Engineer: The target is the large ribosomal subunit protein eL30 from the TACK group of archaea: MSSEVESELYLASKSGKVILGAKKVIRQLKSGNNPKLVVLASNIPEELRMELEYLSKLAGVPIYKYPGKSLDLGRAFKRPFFVSAAAIMEEGESRIIDVLRKLEESR

The starting nanobody is: EVQLVESGGGLVQPGRSLTLSCAASGFTLGPIPSGWYRQAPGKQRELVAAILSGRTYYADSVKGRFTISRDNAKNSIYLQMNSLRPEDTALYYCAANNPRDSRSFYWGQGTQVTVSS

Predicted complex (target, then binder):
């Protein structure tokens, strides 16, 4: 289940356009050039989480609360650093938007 | 037709105040997340203030000096700008979330604020 999500996240980063890092995502939302999806690691610091949730609601951007920690999200993107948040600007060949929608429907 | 029209900009001296207005037509602004952005020449557009479900948000650079408000009867939002500084010089835009495409905004044309001696 999470490995499908992680595979689709990686594919978005390779075939589309993805921003990695909570402060970079905040800056992106503050510019008004809005992503299609915001992804939050489970251990994102609360102050950053609250700001990202507010800005995402302002912009009408959906949030996926990734169940893994920032180390796991960094590994999902195959990067050697922690990722507390990410933004999908363009999914490219990835089906991440569809996969996440199906997960919400099965609940 | 959907429009957002800003007004109230101008040339003012440092330390003075201005009130910006944004009137919406073609849709009801009240329930929609909305706010003010600004862009100085050669810089990236930045969020200044927003209002969402009665909660306000302010950029750190304007906290305590600027106040956003909404008047549902006039279908408008406002930005009260006090203690203006030269670094507040920018084109100020009103934005409202687009209910048909939630990831985009309706944008106004902007109103220029210039703070200079």
């Amino acid at each position: 289940m999470s490995s499908e999500v992680e595979s689709e996240l990686y594919l978005a980063s390779k075939s589309g356009k993805v921003i990695l890092g909570a402060k970079k995502v905040i800056r992106q939302l503050k510019s008004g050039n809005n992503p299609k999806l915001v992804v939050l690691a489970s251990n994102i610091p609360e102050e950053l989480r609250m700001e990202l949730e507010y800005l995402s609601k302002l912009a009408g951007v959906p949030i996926y609360k990734y169940p893994g920690k920032s180390l796991d999200l960094g590994r999902a993107f195959k990067r050697p650093f922690f990722v507390s948040a990410a933004a999908i600007m363009e999914e490219g060949e990835s089906r991440i938007i569809d996969v996440l929608r199906k997960l919400e429907e099965s609940r | 037709e959907v429009q957002l029209v800003e007004s109230g900009g101008g040339l003012v001296q440092p330390g003075r105040s201005l009130t910006l207005s944004c009137a919406a037509s073609g849709f009801t602004l009240g329930p929609i997340p909305s706010g003010w952005y600004r862009q100085a020449p050669g810089k990236q557009r930045e969020l200044v203030a927003a209002i969402l479900s009665g909660r306000t948000y302010y950029a750190d650079s304007v906290k305590g000096r600027f106040t956003i408000s909404r008047d549902n009867a006039k279908n408008s939002i406002y930005l009260q700008m006090n203690s203006l500084r030269p670094e507040d010089t920018a084109l100020y835009y009103c934005a409202a979330n687009n209910p048909r495409d939630s990831r985009s905004f309706y944008w106004g044309q902007g109103t220029q604020v210039t703070v200079s001696s």

With each chain numbered sequentially, how does it sit?

Analyst: All structures and binding effects here are computed predictions, not measurements. The binder surrounds the end of a target helix, with Pro33, Leu47, Ala50 and Phe105 against target Leu58. CDR2 covers target Tyr54, CDR3 hydrogen-bonds to the backbone from target Leu58 to Gly60, and the framework meets target Lys30 through Gly32.

Engineer: Taking that as the template, what does the CDR2 swap Y57L do?

Analyst: Predicted affinity decreases. Binder Tyr57 hydrogen-bonds to target Lys30 and Glu51. Leucine still touches target Tyr54 and Leu55 but has no hydroxyl for those bonds, which probably explains the drop.

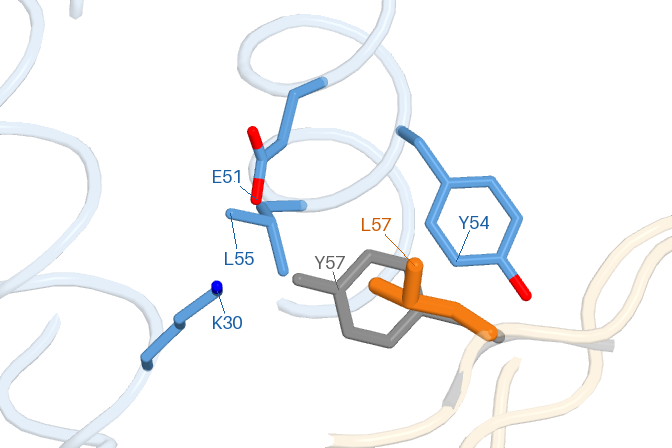
Y57L, with the old side chain gray, the new one orange, and target Lys30, Glu51, Tyr54 and Leu55 blue. In every panel, a dashed line is a polar contact in that particular model; the text follows the consensus of the predictions, so the two can differ.

Engineer: What about R55I and Y57W, with F105L in CDR3?

Analyst: That mutant ranks far lower and has no reliable pose. It alters side chains that lie against target Tyr54 and Leu58, but no single swap can be blamed.

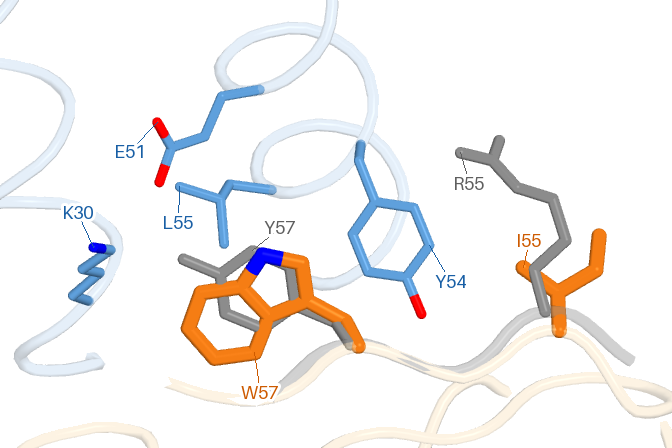
Y57W and R55I overlaid on the template's pose, near target Lys30, Glu51 and Tyr54.

Engineer: And R55W with the CDR3 swaps R103L and S104I?

Analyst: The calculation strongly disfavors them, leaving the binder's placement uncertain. Binder Arg103 and Ser104 only graze the target, so their old contacts explain little, and the bulky tryptophan may also contribute.

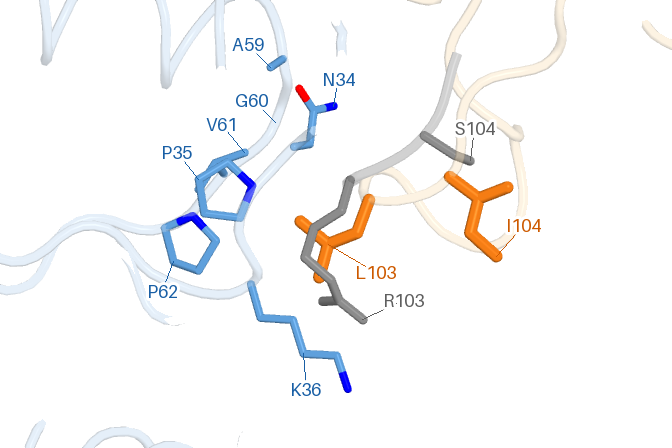
R103L and S104I near target Asn34, Lys36 and Ala59.

Engineer: What does R55S do alone?

Analyst: Predicted affinity increases, and this becomes the template. Serine keeps the backbone hydrogen bond to target Tyr54 while giving up arginine's packing there. The long, charged side chain seems dispensable, though the contacts don't explain the gain.

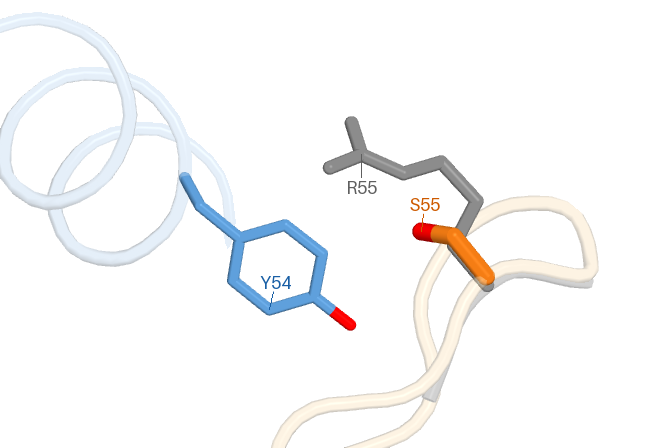
R55S beside target Tyr54.

Engineer: How does N97R in CDR3 fare?

Analyst: It ranks about level, so the template stays. Binder Asn97 hydrogen-bonds to the backbone of target Leu58 and Ala59, whereas arginine bonds to that of target Lys57 and rests against Ala59 and Gly60. Binder Arg103 gains contact with target Val61 as binder Tyr37 leaves target Gly32, so the changes may cancel.

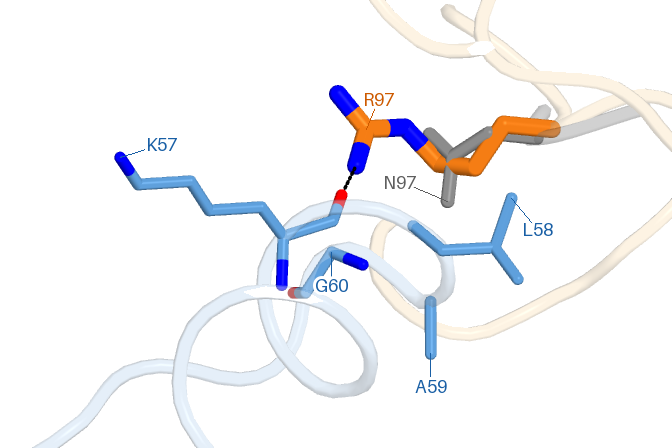
N97R beside target Lys57 through Gly60.

Engineer: And S55T in CDR2?

Analyst: Predicted affinity is essentially unchanged, and serine stays. The bond to target Tyr54 uses the binder's backbone, so an extra methyl plausibly matters little.

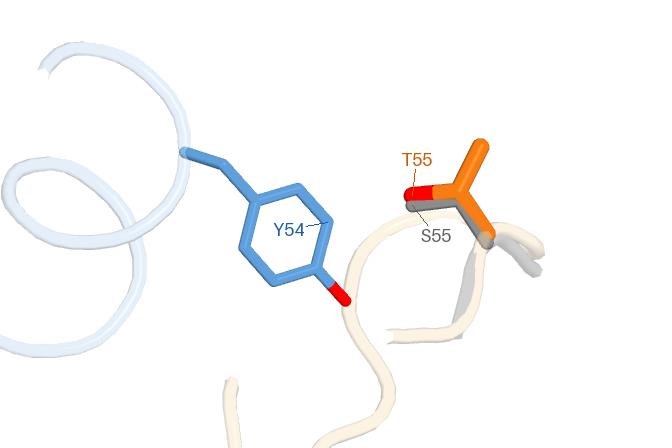
S55T beside target Tyr54.

Engineer: Suppose P33W in CDR1 joins S102F and R103Y in CDR3.

Analyst: The modelled interface deteriorates sharply, with no dependable pose. In the template, Pro33 touches target Leu58, and Arg103 now meets target Asn34 and Lys36. The aromatic rings may crowd the site, but their effects aren't separated.

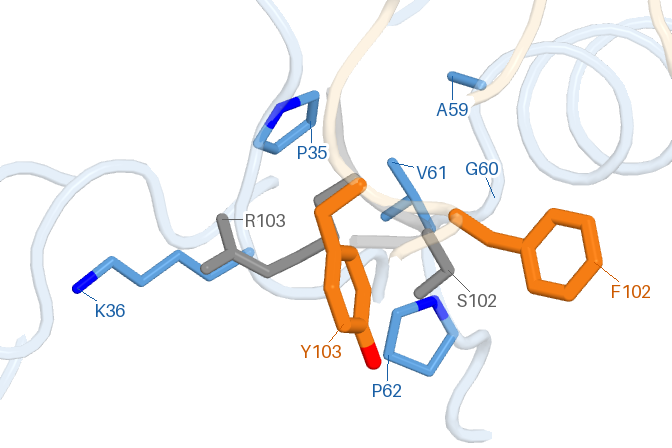
R103Y and S102F overlaid on the template's pose, near target Lys36, Gly60 and Pro62.

Engineer: What about N97V?

Analyst: It ranks far lower, and the binder cannot be placed with confidence. Valine's side chain cannot replace asparagine's hydrogen bonds to the backbone of target Leu58 and Ala59, a likely cause.

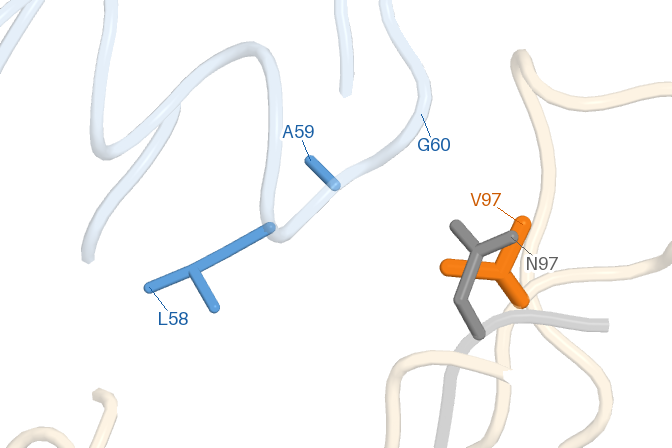
N97V beside target Leu58, Ala59 and Gly60.

Engineer: And P33V, Y57W and R103E together?

Analyst: Predicted affinity falls steeply, and no clear pose emerges. Tryptophan lacks the tyrosine hydroxyl that suits target Lys30 and Glu51, and glutamate reverses a charge beside target Lys36. Any of the swaps could be responsible.

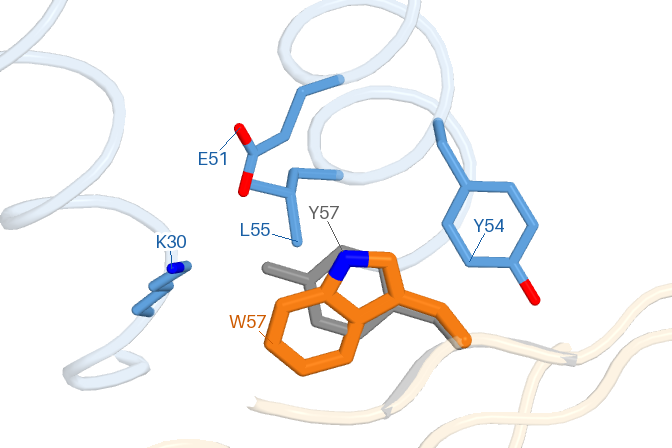
Y57W overlaid on the template's pose, near target Lys30, Glu51, Tyr54 and Leu55.

Engineer: What happens with S34A in CDR1, plus L52I and Y57L in CDR2?

Analyst: The modelled interface improves, and all three swaps enter the template. Binder Ile52 keeps leucine's contacts with target Tyr54 and Lys57 and adds Leu58, while binder Ala34, like serine, only brushes that residue. Y57L again sacrifices the bonds to target Lys30 and Glu51. Since it was disfavored alone, isoleucine's added hydrophobic packing may drive the gain, but no mutant isolates it.

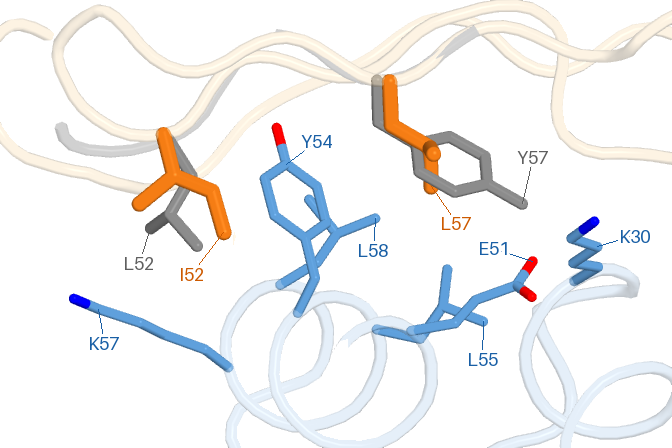
Y57L and L52I near target Lys30, Glu51, Tyr54 and Leu58.

Engineer: How does N97D do on that template?

Analyst: It is heavily disfavored by the calculation, which finds no trustworthy pose. Aspartate matches asparagine's shape but cannot donate side-chain hydrogen bonds, and its charge probably suits the carbonyls at the target helix's end poorly.

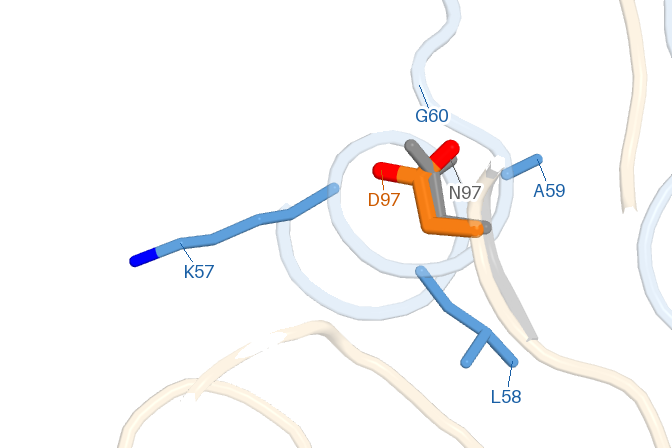
N97D overlaid on the template's pose, near target Lys57 through Gly60.

Engineer: And I52L, L57K and S102R?

Analyst: That mutant ranks lower. Binder residues 50 and 52 lose their backbone bonds to target Tyr54, and the new lysine misses target Leu55. Arginine gives up serine's hydrogen bonds to target Gly60, and binder Asn97 loses its bond to target Ala59. The cost may be shared among these losses.

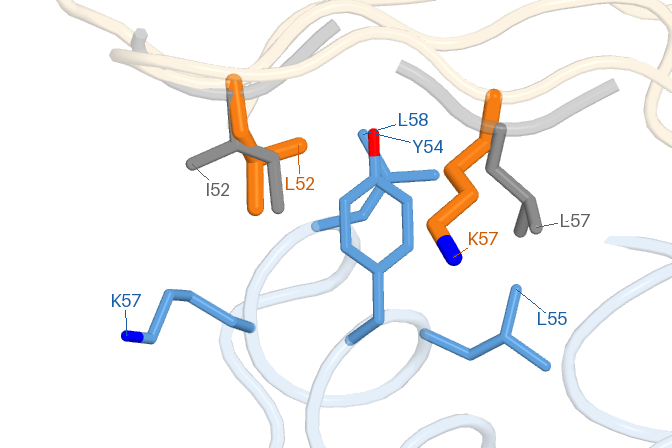
I52L and L57K near target Tyr54, Leu55, Lys57 and Leu58.

Engineer: What does N97R do in this background?

Analyst: Predicted affinity holds about steady, and asparagine stays. Arginine again trades the original bonds for one to the backbone of target Lys57 and packing against Ala59 and Gly60, while binder Ser102 loses its packing on target Gly60. A different donor apparently serves here.

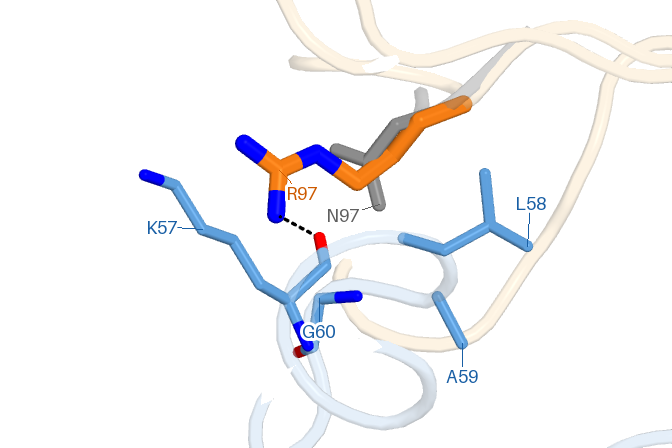
N97R near target Lys57, Leu58, Ala59 and Gly60.

Engineer: What about I52T?

Analyst: The mutant ranks far lower, with its pose unresolved. Threonine is branched like isoleucine but smaller and polar, so it probably covers target Tyr54, Lys57 and Leu58 less well.

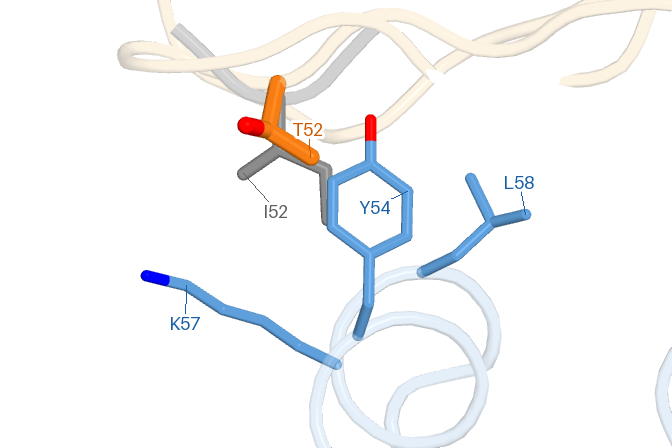
I52T overlaid on the template's pose, near target Tyr54, Lys57 and Leu58.

Engineer: And S55A with R103I and F105Y?

Analyst: Predicted affinity decreases greatly, and no convincing placement remains. In the template, Arg103 lies against target Lys36 and Pro62, and Phe105 against target Leu58 and Ala59. Shortening the first or adding a hydroxyl to the second could disturb that fit, though S55A can't be excluded.

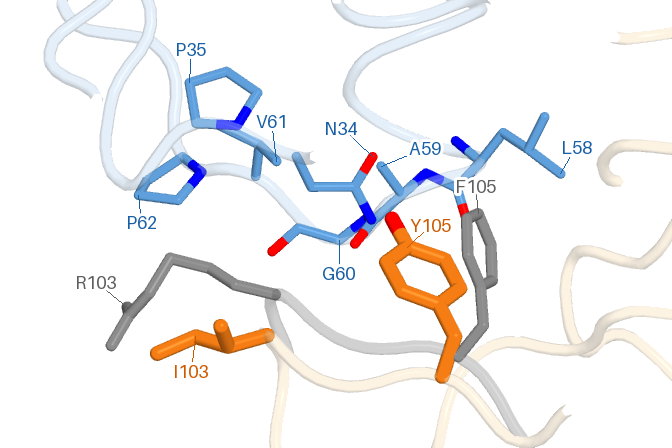
F105Y and R103I overlaid on the template's pose, near target Asn34, Leu58, Ala59 and Pro62.

Engineer: How does N97I fare?

Analyst: The modelled interface deteriorates. Isoleucine touches target Ala59 and Gly60 but forms none of asparagine's bonds, and binder Ser102 and Arg103 lose bonds to target Gly60 and Asn34. New packing by binder Pro33 and Trp107 apparently doesn't compensate.

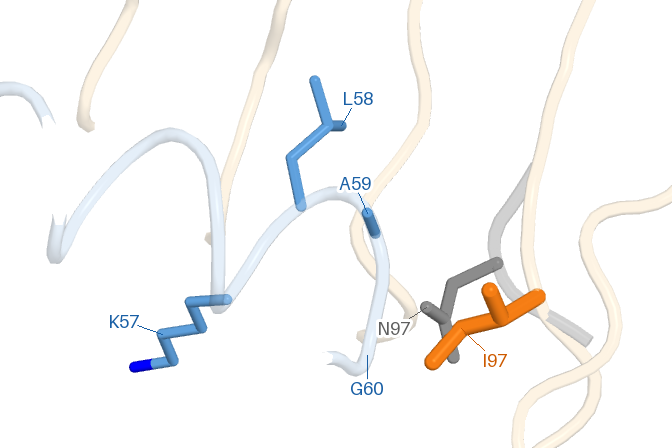
N97I beside target Lys57 through Gly60.

Engineer: And S55D?

Analyst: The calculation has no clear preference, so serine stays. Aspartate keeps the backbone bond to target Tyr54 and adds packing there, and binder Tyr37 reaches target Ser31, without evident benefit.

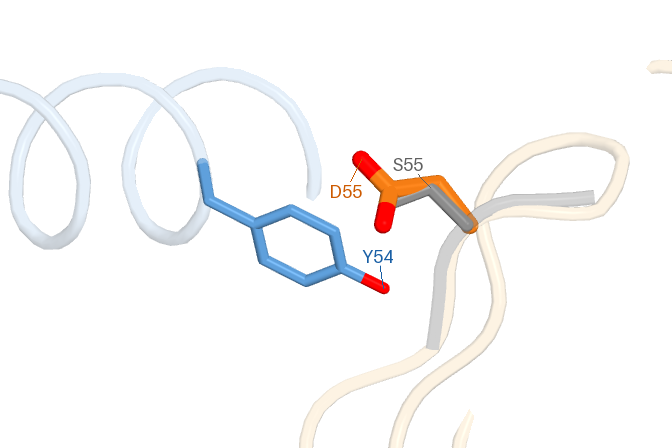
S55D beside target Tyr54.

Engineer: What does I52M do?

Analyst: It ranks far lower. Methionine still touches target Tyr54, Lys57 and Leu58, but the backbone bonds from binder residues 50 and 52 to target Tyr54 disappear. Isoleucine's stiffer, branched shape may hold CDR2 in position for them.

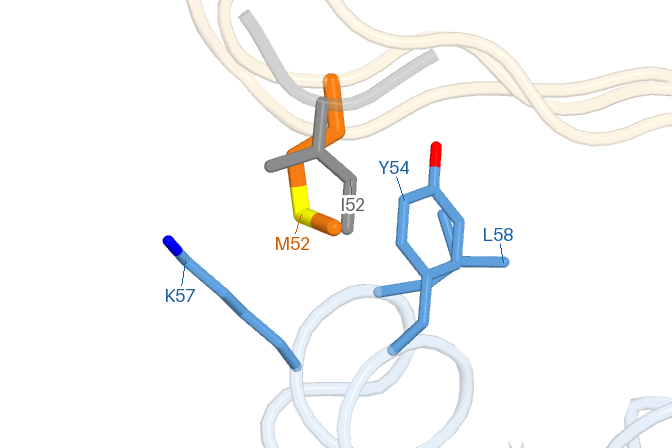
I52M near target Tyr54, Lys57 and Leu58.

Engineer: Which design is best overall?

Analyst: The template carrying S34A, L52I, R55S and Y57L ranks far above the start, with a confidently predicted interface. Its sequence is: EVQLVESGGGLVQPGRSLTLSCAASGFTLGPIPAGWYRQAPGKQRELVAAIISGSTLYADSVKGRFTISRDNAKNSIYLQMNSLRPEDTALYYCAANNPRDSRSFYWGQGTQVTVSS

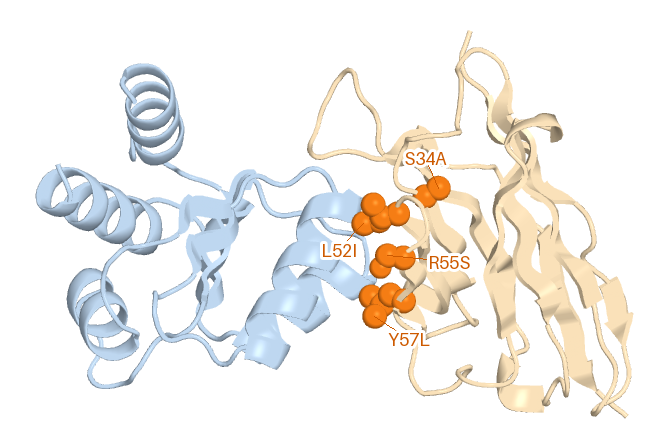
The final complex, with the target pale blue, the binder pale orange, and the S34A, L52I, R55S and Y57L side chains as orange spheres.

Engineer: So what does this target want from a binder?

Analyst: The predictions favor nonpolar cover over target Tyr54, Leu55 and Leu58, bordered by hydrogen bonds that mostly involve backbone. Binder Pro33, Leu47, Ala50, Ile52, Leu57 and Phe105 supply the cover, while Arg45 and Leu47 bond to target Ser31 and Lys30. Binder position 52 does best with isoleucine, and position 97 needs a donor for the helix end, either asparagine or arginine. Binder position 55 bonds through its backbone and accepts serine, threonine or aspartate. Binder Ser102 and Arg103 hold the target loops at Gly60 and Asn34, though neither is changed alone.

The predictions disfavor threonine or methionine at binder position 52, and valine, isoleucine or aspartate at 97. Leucine at 57 is favored only alongside other swaps, and every combination that introduces a new aromatic side chain ranks far lower, although the rings themselves are never isolated as the cause.